# Antibody edits on the helical face of a WXG100 family protein

A glutamate held by two tyrosines and an arginine of the starting antibody marked this largely helical site. The target was a WXG100 family type VII secretion target from Nonomuraea, possibly one domain of it. No antibody described here was made or assayed, and all structures and effects on binding were predictions.

Target sequence: MADLMTDMVPNPLYEALREAEQKITPLIENATRAIEQSYKEFHSGRIWVGPTAKLFDAQLELHRSRVVRAGADILEDIREKMAGLPRQVDEKQALALTRQYDLR

Starting Fv: VH: EVQLQQSGAELVKPGASVKLSCTSSGFTEPFLYMQWVKQRPEEGLEWIGRILPVDGDTKYDPKFQGKATITVDTSSNTAYLQLNSLTSEDTALYYCTRIQHYGYYLFDYWGQGTLVTVSA VL: DIQMTQSPASLSASVGETVTITCRASGNIGSYLSWFQQKQGKSPQLLVYSASNLADGVPSRFSGSGSGTQYSLKINSLQPEDFGTYYCQHYSKYPFTFGGGTKLEIK

Modelled complex:
């Protein structure tokens, strides 16, 4: 009880999530920009009518919404998980987390 | 010019409801969220909530749950804030703001604010 | 919910001085923090995002720092246009709460 000295190290799960967020964010932004460009080109300067055009437009709108929502959900989840994690843990806990999540 | 234009000031009685609007124009990129922020005189900023325009998904600060309802009309690029059961504590300046980037949550564009005054 | 404690509530300083404003979070916010400046009668404007990144057009005399639960905004060599109210806000998880604000006045 009197000796509470333990070496504290960066939480490897926290650091892995932080690195993942930094690497994934530009990929999500690029994917969103690409689908938005295709959406704009379909609706810009064109008049396309008939059942096939309507079906394609509905599918394009659906995929656009799914891409944007998935990106938002992924990054919100990462931030919420990081907010629930300590920045530092003891060495035993760090080793356990590294093994559990295969972090290296 | 890019801007968020908010509706005009409101003078309303206690118990009533009010619906504020925020129309975006001049933006070349889609934005991710629209958000509302409350500012009472002599008090700080309070985050009310946000909406994701592509599917209408909302999140609110618990203390505005039931008080505030955020909606969007994508055909007019307009977001709305409805405030119910108004009391004197709802007298405030209300801002809309948007987020354009996923990872950074840049609150980089703000409307000019709409003053709501609740008075008998 | 995470609460943001901002200090000082008010600060008087002269042009040319360096000032520091602090925000403490009640829980880890992972550097998901922004700083805003609001001049009298105007909308807030973003200064810093991700704790340390300057927004476009913000002078380099502004700098943000910190991690975990402790964050600071430093303004070097104050200019007349820097007077106003400063707010921090976290965006790590909902709700995205603001600090109470710091009113920076000219001495």
């Amino acid at each position: 009880m009197a000796d509470l000295m333990t070496d504290m190290v960066p939480n490897p799960l926290y650091e892995a999530l932080r690195e993942a967020e930094q690497k994934i964010t530009p990929l999500i932004e690029n994917a969103t920009r690409a689908i938005e460009q295709s959406y704009k080109e379909f609706h810009s300067g064109r008049i396309w009518v008939g059942p096939t055009a309507k079906l394609f437009d509905a599918q394009l709108e659906l995929h656009r919404s799914r891409v944007v929502r998935a990106g938002a959900d992924i990054l919100e989840d990462i931030r919420e998980k990081m907010a629930g994690l300590p920045r530092q843990v003891d060495e035993k806990q760090a080793l356990a987390l590294t093994r559990q999540y295969d972090l290296r | 010019e890019v801007q968020l234009q908010q509706s005009g000031a409101e003078l309303v009685k206690p118990g009533a409801s009010v619906k504020l609007s925020c129309t975006s124009s001049g933006f070349t990129e889609p934005f991710l969220y629209m958000q509302w922020v409350k500012q009472r005189p002599e008090e700080g900023l309070e985050w009310i909530g946000r909406i994701l325009p592509v599917d209408g998904d909302t999140k609110y600060d618990p203390k505005f749950q039931g008080k505030a309802t955020i909606t969007v009309d994508t055909s007019s690029n307009t977001a709305y804030l409805q405030l119910n059961s108004l009391t004197s504590e709802d007298t405030a300046l209300y801002y809309c703001t948007r987020i354009q980037h996923y990872g950074y949550y840049l609150f980089d564009y703000w409307g000019q604010g709409t003053l709501v005054t609740v008075s008998a | 919910d995470i609460q943001m404690t901002q200090s000082p509530a008010s600060l008087s300083a002269s042009v040319g001085e360096t000032v520091t404003i602090t925000c403490r979070a009640s829980g880890n916010i992972g550097s998901y923090l922004s700083w805003f400046q609001q001049k009298q009668g105007k909308s807030p404007q973003l200064l810093v995002y991700s704790a340390s990144n300057l927004a476009d057009g913000v002078p380099s005399r502004f700098s943000g720092s910190g991690s975990g639960t402790q964050y600071s905004l430093k303004i070097n060599s104050l200019q007349p246009e820097d007077f106003g109210t400063y707010y921090c806000q976290h965006y790590s998880k909902y709700p995205f709460t603001f600090g109470g604000g710091t009113k920076l006045e000219i001495k």

Numbering is sequential along each chain rather than by an antibody scheme. Antibody residues are marked heavy or light, and all others belong to the target.

In the starting model, that glutamate, Glu76, met heavy Tyr33, heavy Arg50 and light Tyr94. Heavy Asp55 and heavy Asp57 formed salt bridges with Arg69, while heavy Tyr102 lay across two helical segments. Each mutant was built from, and compared with, the best design so far.

## The CDR-H1 and CDR-H3 contacts

Heavy Pro30→Leu/Tyr102→His was predicted to be damaging. Heavy Tyr102 had packed against Ile28, Glu29, Thr32, Gly71, Ala72 and Leu75, hydrogen-bonding to Thr32 and the Val68 backbone. The smaller, more polar histidine only grazed Glu29 and Leu75, a likely cost. Heavy residue 30 meanwhile exchanged Glu36 for Arg64.

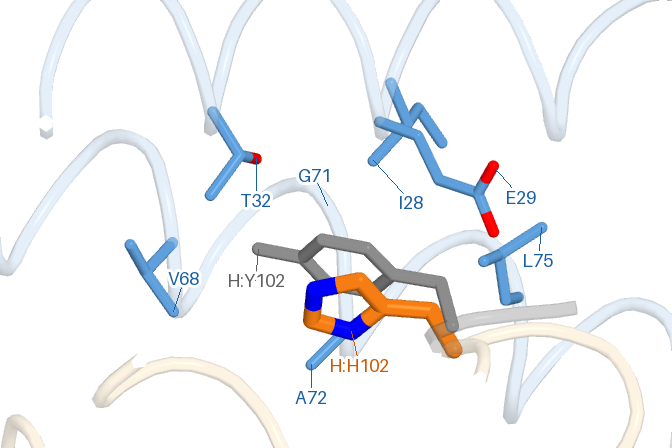
Heavy Tyr102→His near Ile28, Thr32 and Leu75, with the old side chain gray, the new one orange and target residues blue. The close-ups each come from a single predicted structure, whose polar contacts are dashed; the discussion ignores those that don't recur across predictions.

The mutant heavy Tyr33→Ile/light Tyr91→Asn was far inferior by the score. It yielded no reliable binding geometry. Isoleucine lacks the hydroxyl with which heavy Tyr33 had reached Glu76, whereas light Tyr91 had only brushed Arg79, but the two effects could not be separated.

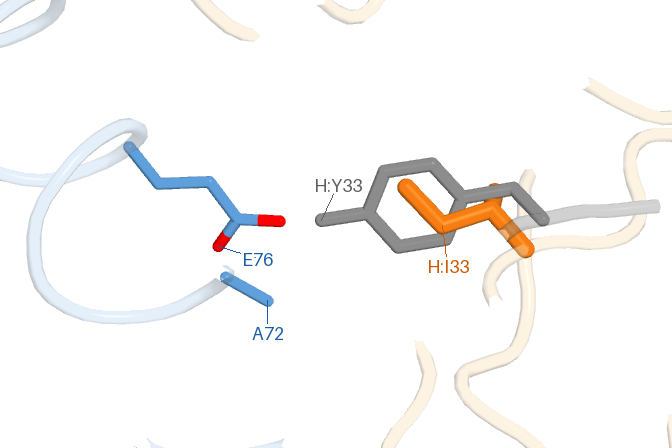
Heavy Tyr33→Ile beside Ala72 and Glu76.

Heavy Pro30→Leu alone was predicted to be tolerated and was not retained. Leucine kept the Glu36 contact and added Val68, without evident benefit. This pointed to the histidine as the liability in the first mutant.

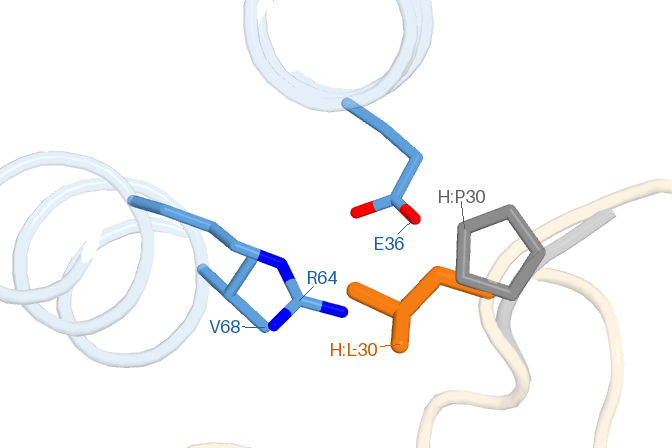
Heavy Pro30→Leu with Glu36, Arg64 and Val68.

For heavy Pro30→Phe/Tyr33→Leu, the predicted effect was damaging. Phenylalanine extended the packing from Glu36 to Thr32 and Val68, but the leucine made no lasting contact. Losing the hydrogen bond to Glu76 probably outweighed the added surface.

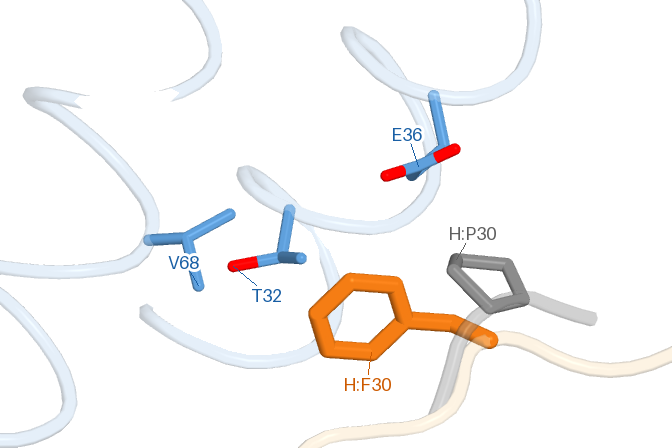
Heavy Pro30→Phe with Thr32, Glu36 and Val68.

## The loops around Arg79

Light Tyr32→His was predicted to be advantageous and became the best design so far. Histidine preserved the packing against Glu21, Arg79 and Met82 and added a hydrogen bond to Glu21. Its compact polar ring may have suited these charged neighbours better than tyrosine.

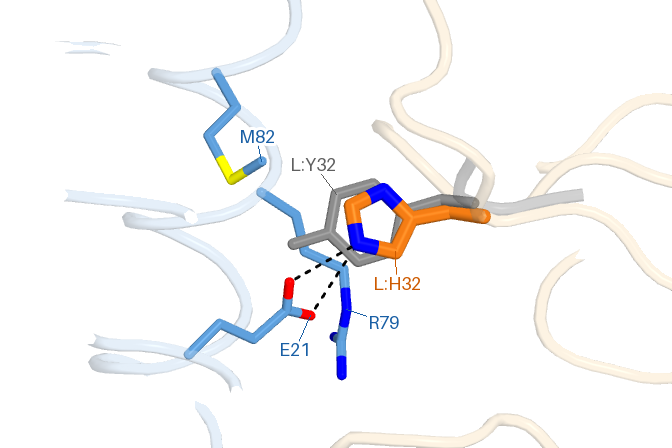
Light Tyr32→His among Glu21, Arg79 and Met82.

Heavy Asp57→Glu/light Ser92→Ile was superior by the score, and both edits were carried forward. Serine had scarcely reached the target, whereas isoleucine rested on Arg79 and Ala83, plausibly supplying useful nonpolar contact. The glutamate kept the Arg69 salt bridge but approached the like-charged Asp73. Light Asn28 also gained a hydrogen bond to Tyr14, and light His32 left Met82.

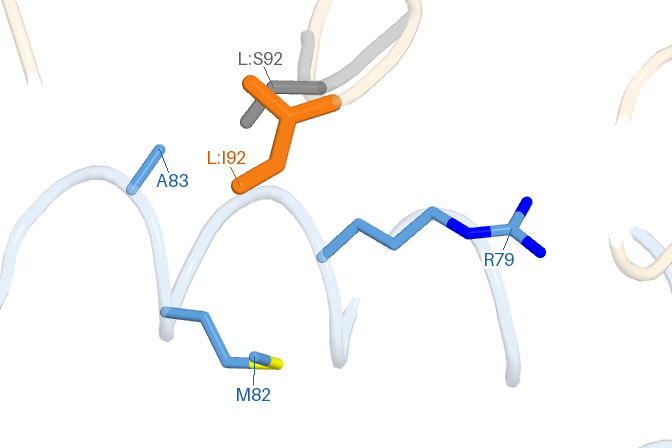
Light Ser92→Ile with Arg79, Met82 and Ala83.

Heavy His101→Phe/Tyr102→Leu proved inferior by the score. Leucine retained Ile28, Leu75 and a backbone hydrogen bond to Arg79, but lost the tyrosine's other contacts, suggesting that hydrophobicity alone was insufficient here. Phenylalanine made no stable contact where heavy His101 had skimmed Glu29.

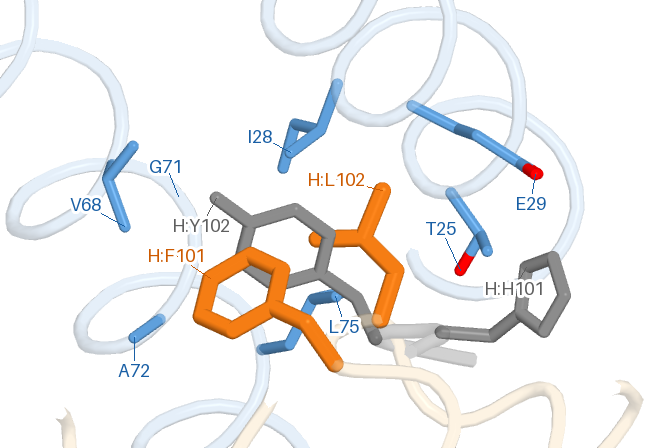
Heavy His101→Phe/Tyr102→Leu near Thr25, Ile28, Glu29 and Leu75.

Heavy Tyr105→Arg/light Asn28→Gln left the score essentially unchanged and was set aside. Arginine gave up the tyrosine's packing on Arg79, and heavy Gly103 lost its backbone bond to that residue. Glutamine stayed against Arg87 but dropped the Tyr14 hydrogen bond. These contacts were apparently dispensable, or offset by light Ile92 reaching Met82.

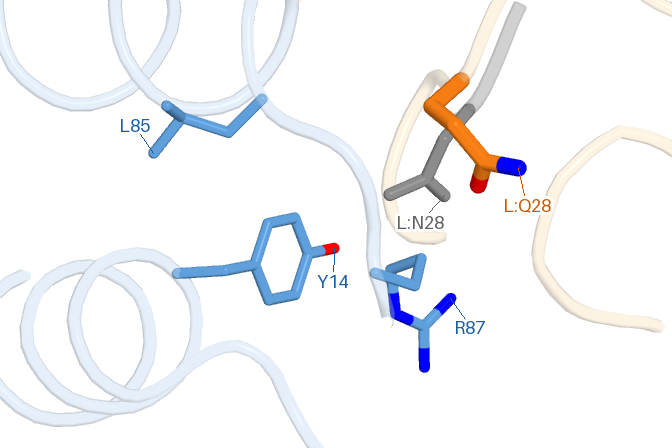
Light Asn28→Gln with Tyr14, Leu85 and Arg87.

Light His32→Tyr/Ile92→Thr was predicted to be severely damaging. The restored tyrosine lost packing against Glu21 yet still hydrogen-bonded to it, so that bond alone could not explain the advantage of histidine. Threonine kept Ala83 but lost Arg79. Poorer packing at both positions may have contributed, although the local changes looked modest for so large a drop.

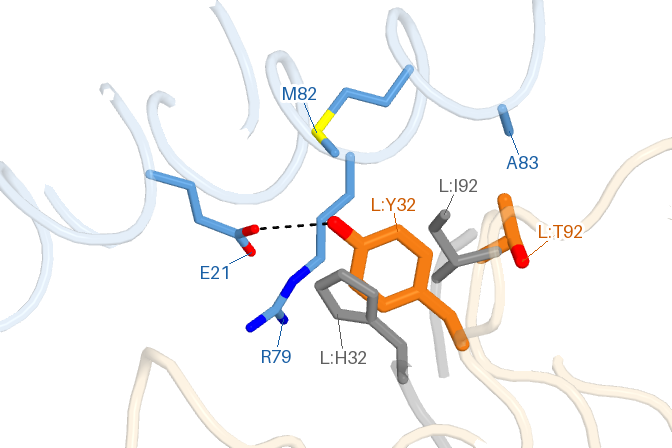
Light His32→Tyr/Ile92→Thr with Glu21, Arg79, Met82 and Ala83.

## The surface from Glu36 to Arg69 and its neighbours

Heavy Pro30→Leu/Glu57→Asp was predicted to be tolerated, and the best design so far stood. Leucine, like proline, rested on Glu36. Aspartate maintained the Arg69 salt bridge without crowding Asp73. Either acid thus seemed adequate, which indirectly implicated light Ile92 in the earlier paired gain.

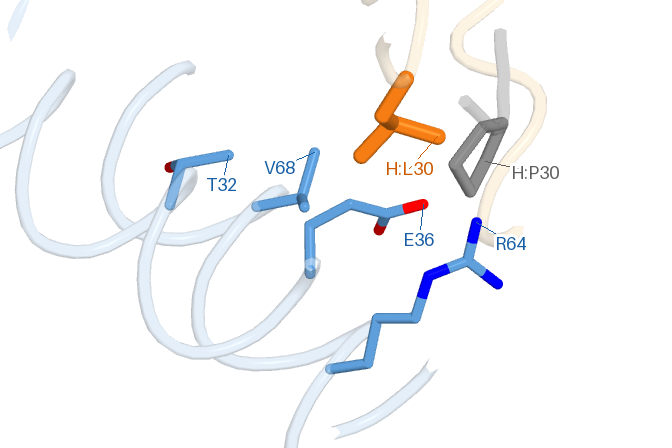
Heavy Pro30→Leu with Thr32, Glu36, Arg64 and Val68.

The score was likewise indifferent to heavy Val54→Ile/Glu57→Asp, which was not adopted. Isoleucine covered Ser65 and Val68 as valine had, though a backbone hydrogen bond to Ser65 disappeared. Aspartate again paired with Arg69. Both conservative edits apparently preserved the chemistry that mattered.

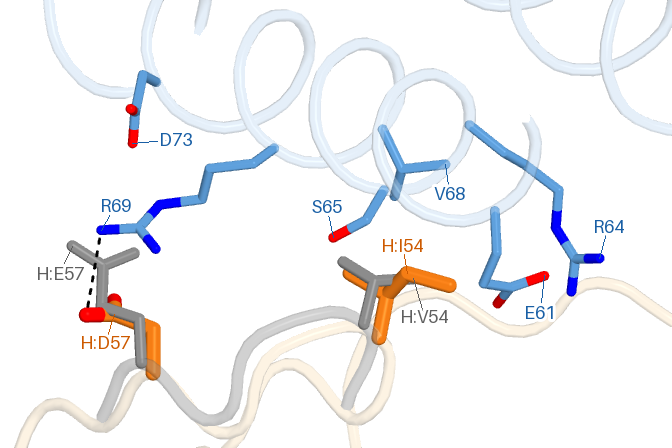
Heavy Val54→Ile/Glu57→Asp near Ser65, Val68, Arg69 and Asp73.

Heavy Glu29→Gly/Pro30→Leu was predicted to be advantageous and became the best design so far. Leucine added Val68 to the Glu36 contact, while heavy Tyr102 lost its hydrogen bond to Thr32. Neither residue at heavy position 29 held a contact, so the contacts did not explain the gain. Because the leucine had been neutral before, glycine may have helped it settle by loosening the loop, or removed an unhelpful charge.

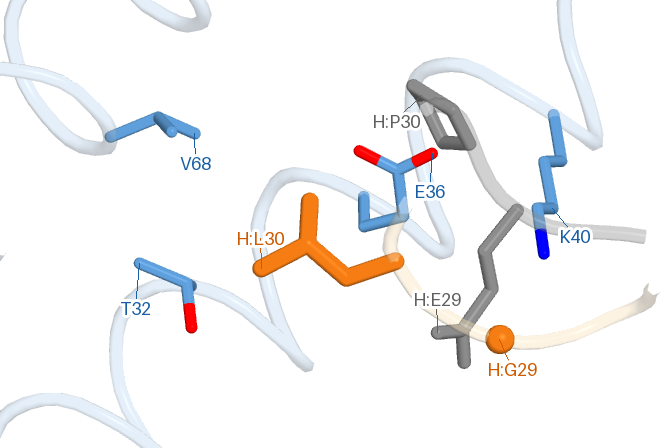
Heavy Glu29→Gly/Pro30→Leu near Glu36, Lys40 and Val68, with the old binder laid onto the new pose.

With heavy Gly29→Arg/light Tyr91→His, the design was inferior by the score. Arginine brought a positive charge close to Arg64, where glycine had made no contact, and histidine lost the tyrosine's marginal touch on Arg79. Repulsion was a plausible cause, though it was not isolated.

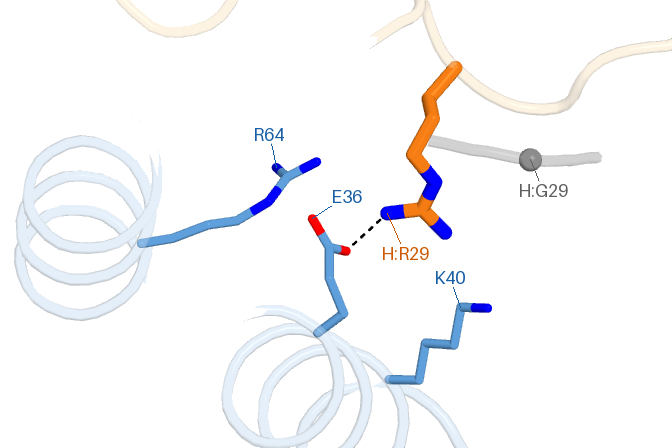
Heavy Gly29→Arg near Glu36, Lys40 and Arg64, with the old binder laid onto the new pose.

Heavy Tyr33→Thr/Tyr102→Phe was predicted to be damaging. Threonine no longer reached Glu76. Phenylalanine kept only a backbone hydrogen bond to Arg79, losing all the tyrosine's packing. The missing hydroxyl may have anchored that ring through the Val68 backbone, although the edit at heavy position 33 could also have disturbed the pose.

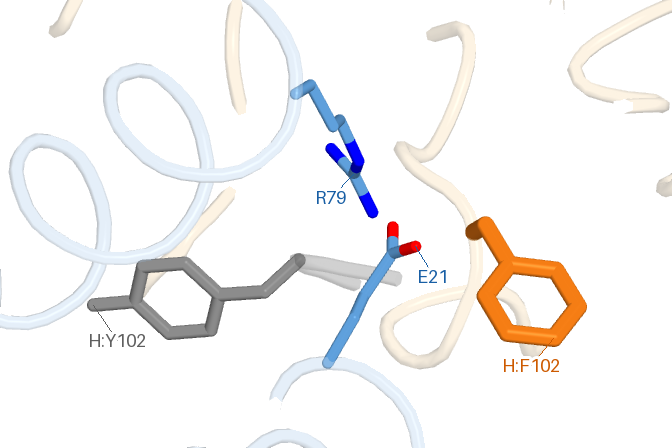
Heavy Tyr102→Phe with Glu21 and Arg79, the old binder laid onto the new pose.

The mutant heavy Leu30→Ser/Leu52→Phe was inferior by the score. Serine lost Val68 and hardly met Glu36, while phenylalanine spread from Arg69 onto Val68 and Ala72. Either the lost packing at heavy position 30 or excess bulk at heavy position 52 could have been responsible.

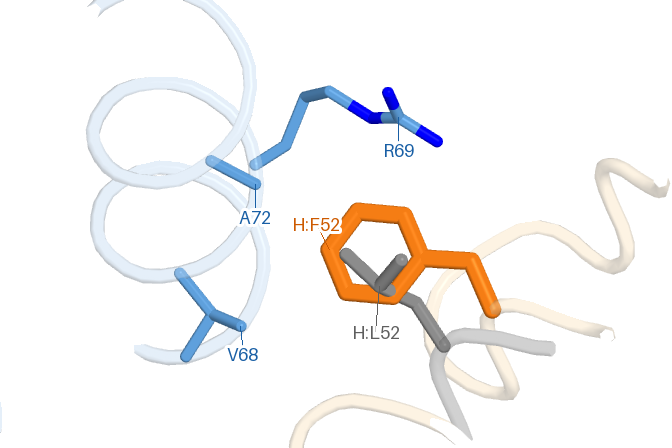
Heavy Leu52→Phe with Val68, Arg69 and Ala72.

Heavy Val54→Lys/light Ile92→Glu was predicted to be severely damaging. No trustworthy pose emerged. Both edits put charge where nonpolar side chains had packed, against Ser65 and Val68 in one case and Arg79 and Ala83 in the other. Desolvation costs, or repulsion from nearby Arg69 and Glu80 respectively, may have been to blame.

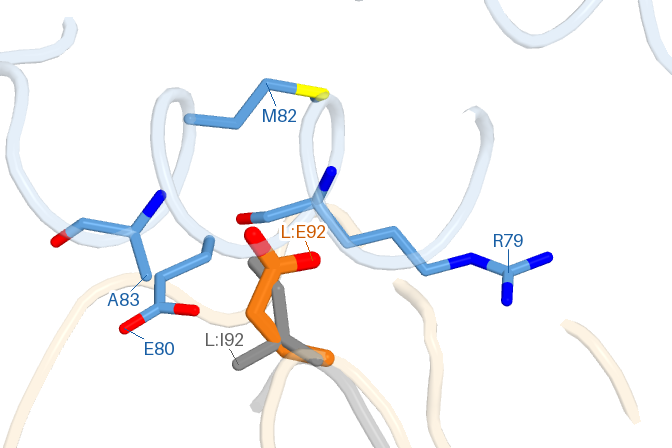
Light Ile92→Glu near Arg79, Glu80, Met82 and Ala83, with the mutant laid onto the earlier design's pose.

## Preferences of the site

The best design overall carried heavy Glu29→Gly/Pro30→Leu/Asp57→Glu and light Tyr32→His/Ser92→Ile. It was far superior to the start by the score, and its interface was modelled with confidence.

Final Fv: VH: EVQLQQSGAELVKPGASVKLSCTSSGFTGLFLYMQWVKQRPEEGLEWIGRILPVDGETKYDPKFQGKATITVDTSSNTAYLQLNSLTSEDTALYYCTRIQHYGYYLFDYWGQGTLVTVSA VL: DIQMTQSPASLSASVGETVTITCRASGNIGSHLSWFQQKQGKSPQLLVYSASNLADGVPSRFSGSGSGTQYSLKINSLQPEDFGTYYCQHYIKYPFTFGGGTKLEIK

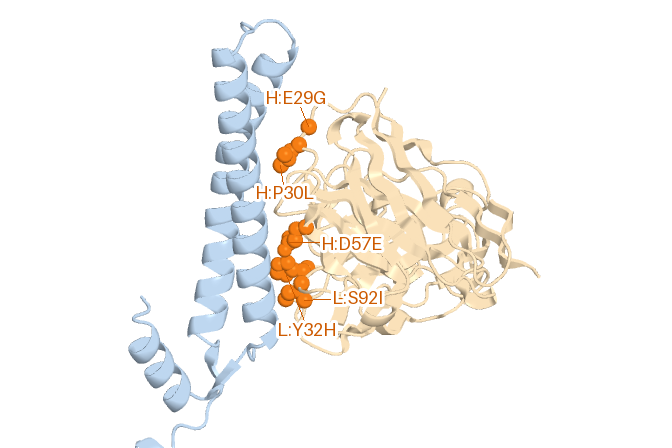
The final complex, with the target pale blue, the binder pale orange and side chains that differ from the start as orange spheres.

The predictions favored keeping tyrosine at heavy 102, spanning the surface from Ile28 to Leu75, and at heavy 33, bonding to Glu76 alongside the unvaried heavy Arg50 and light Tyr94. Every mutant replacing either tyrosine fared worse, although each carried a second edit. Arg69 was served by heavy Asp55 and either acid at heavy 57.

Around that core, the models favored histidine at light 32 facing Glu21, isoleucine at light 92 against Arg79 and Ala83, valine or isoleucine at heavy 54, and glycine with leucine at heavy 29 and 30. They argued for avoiding charge at the nonpolar contacts, a positive side chain near Arg64, and extra packing bought at the expense of the Glu76 hydrogen bond.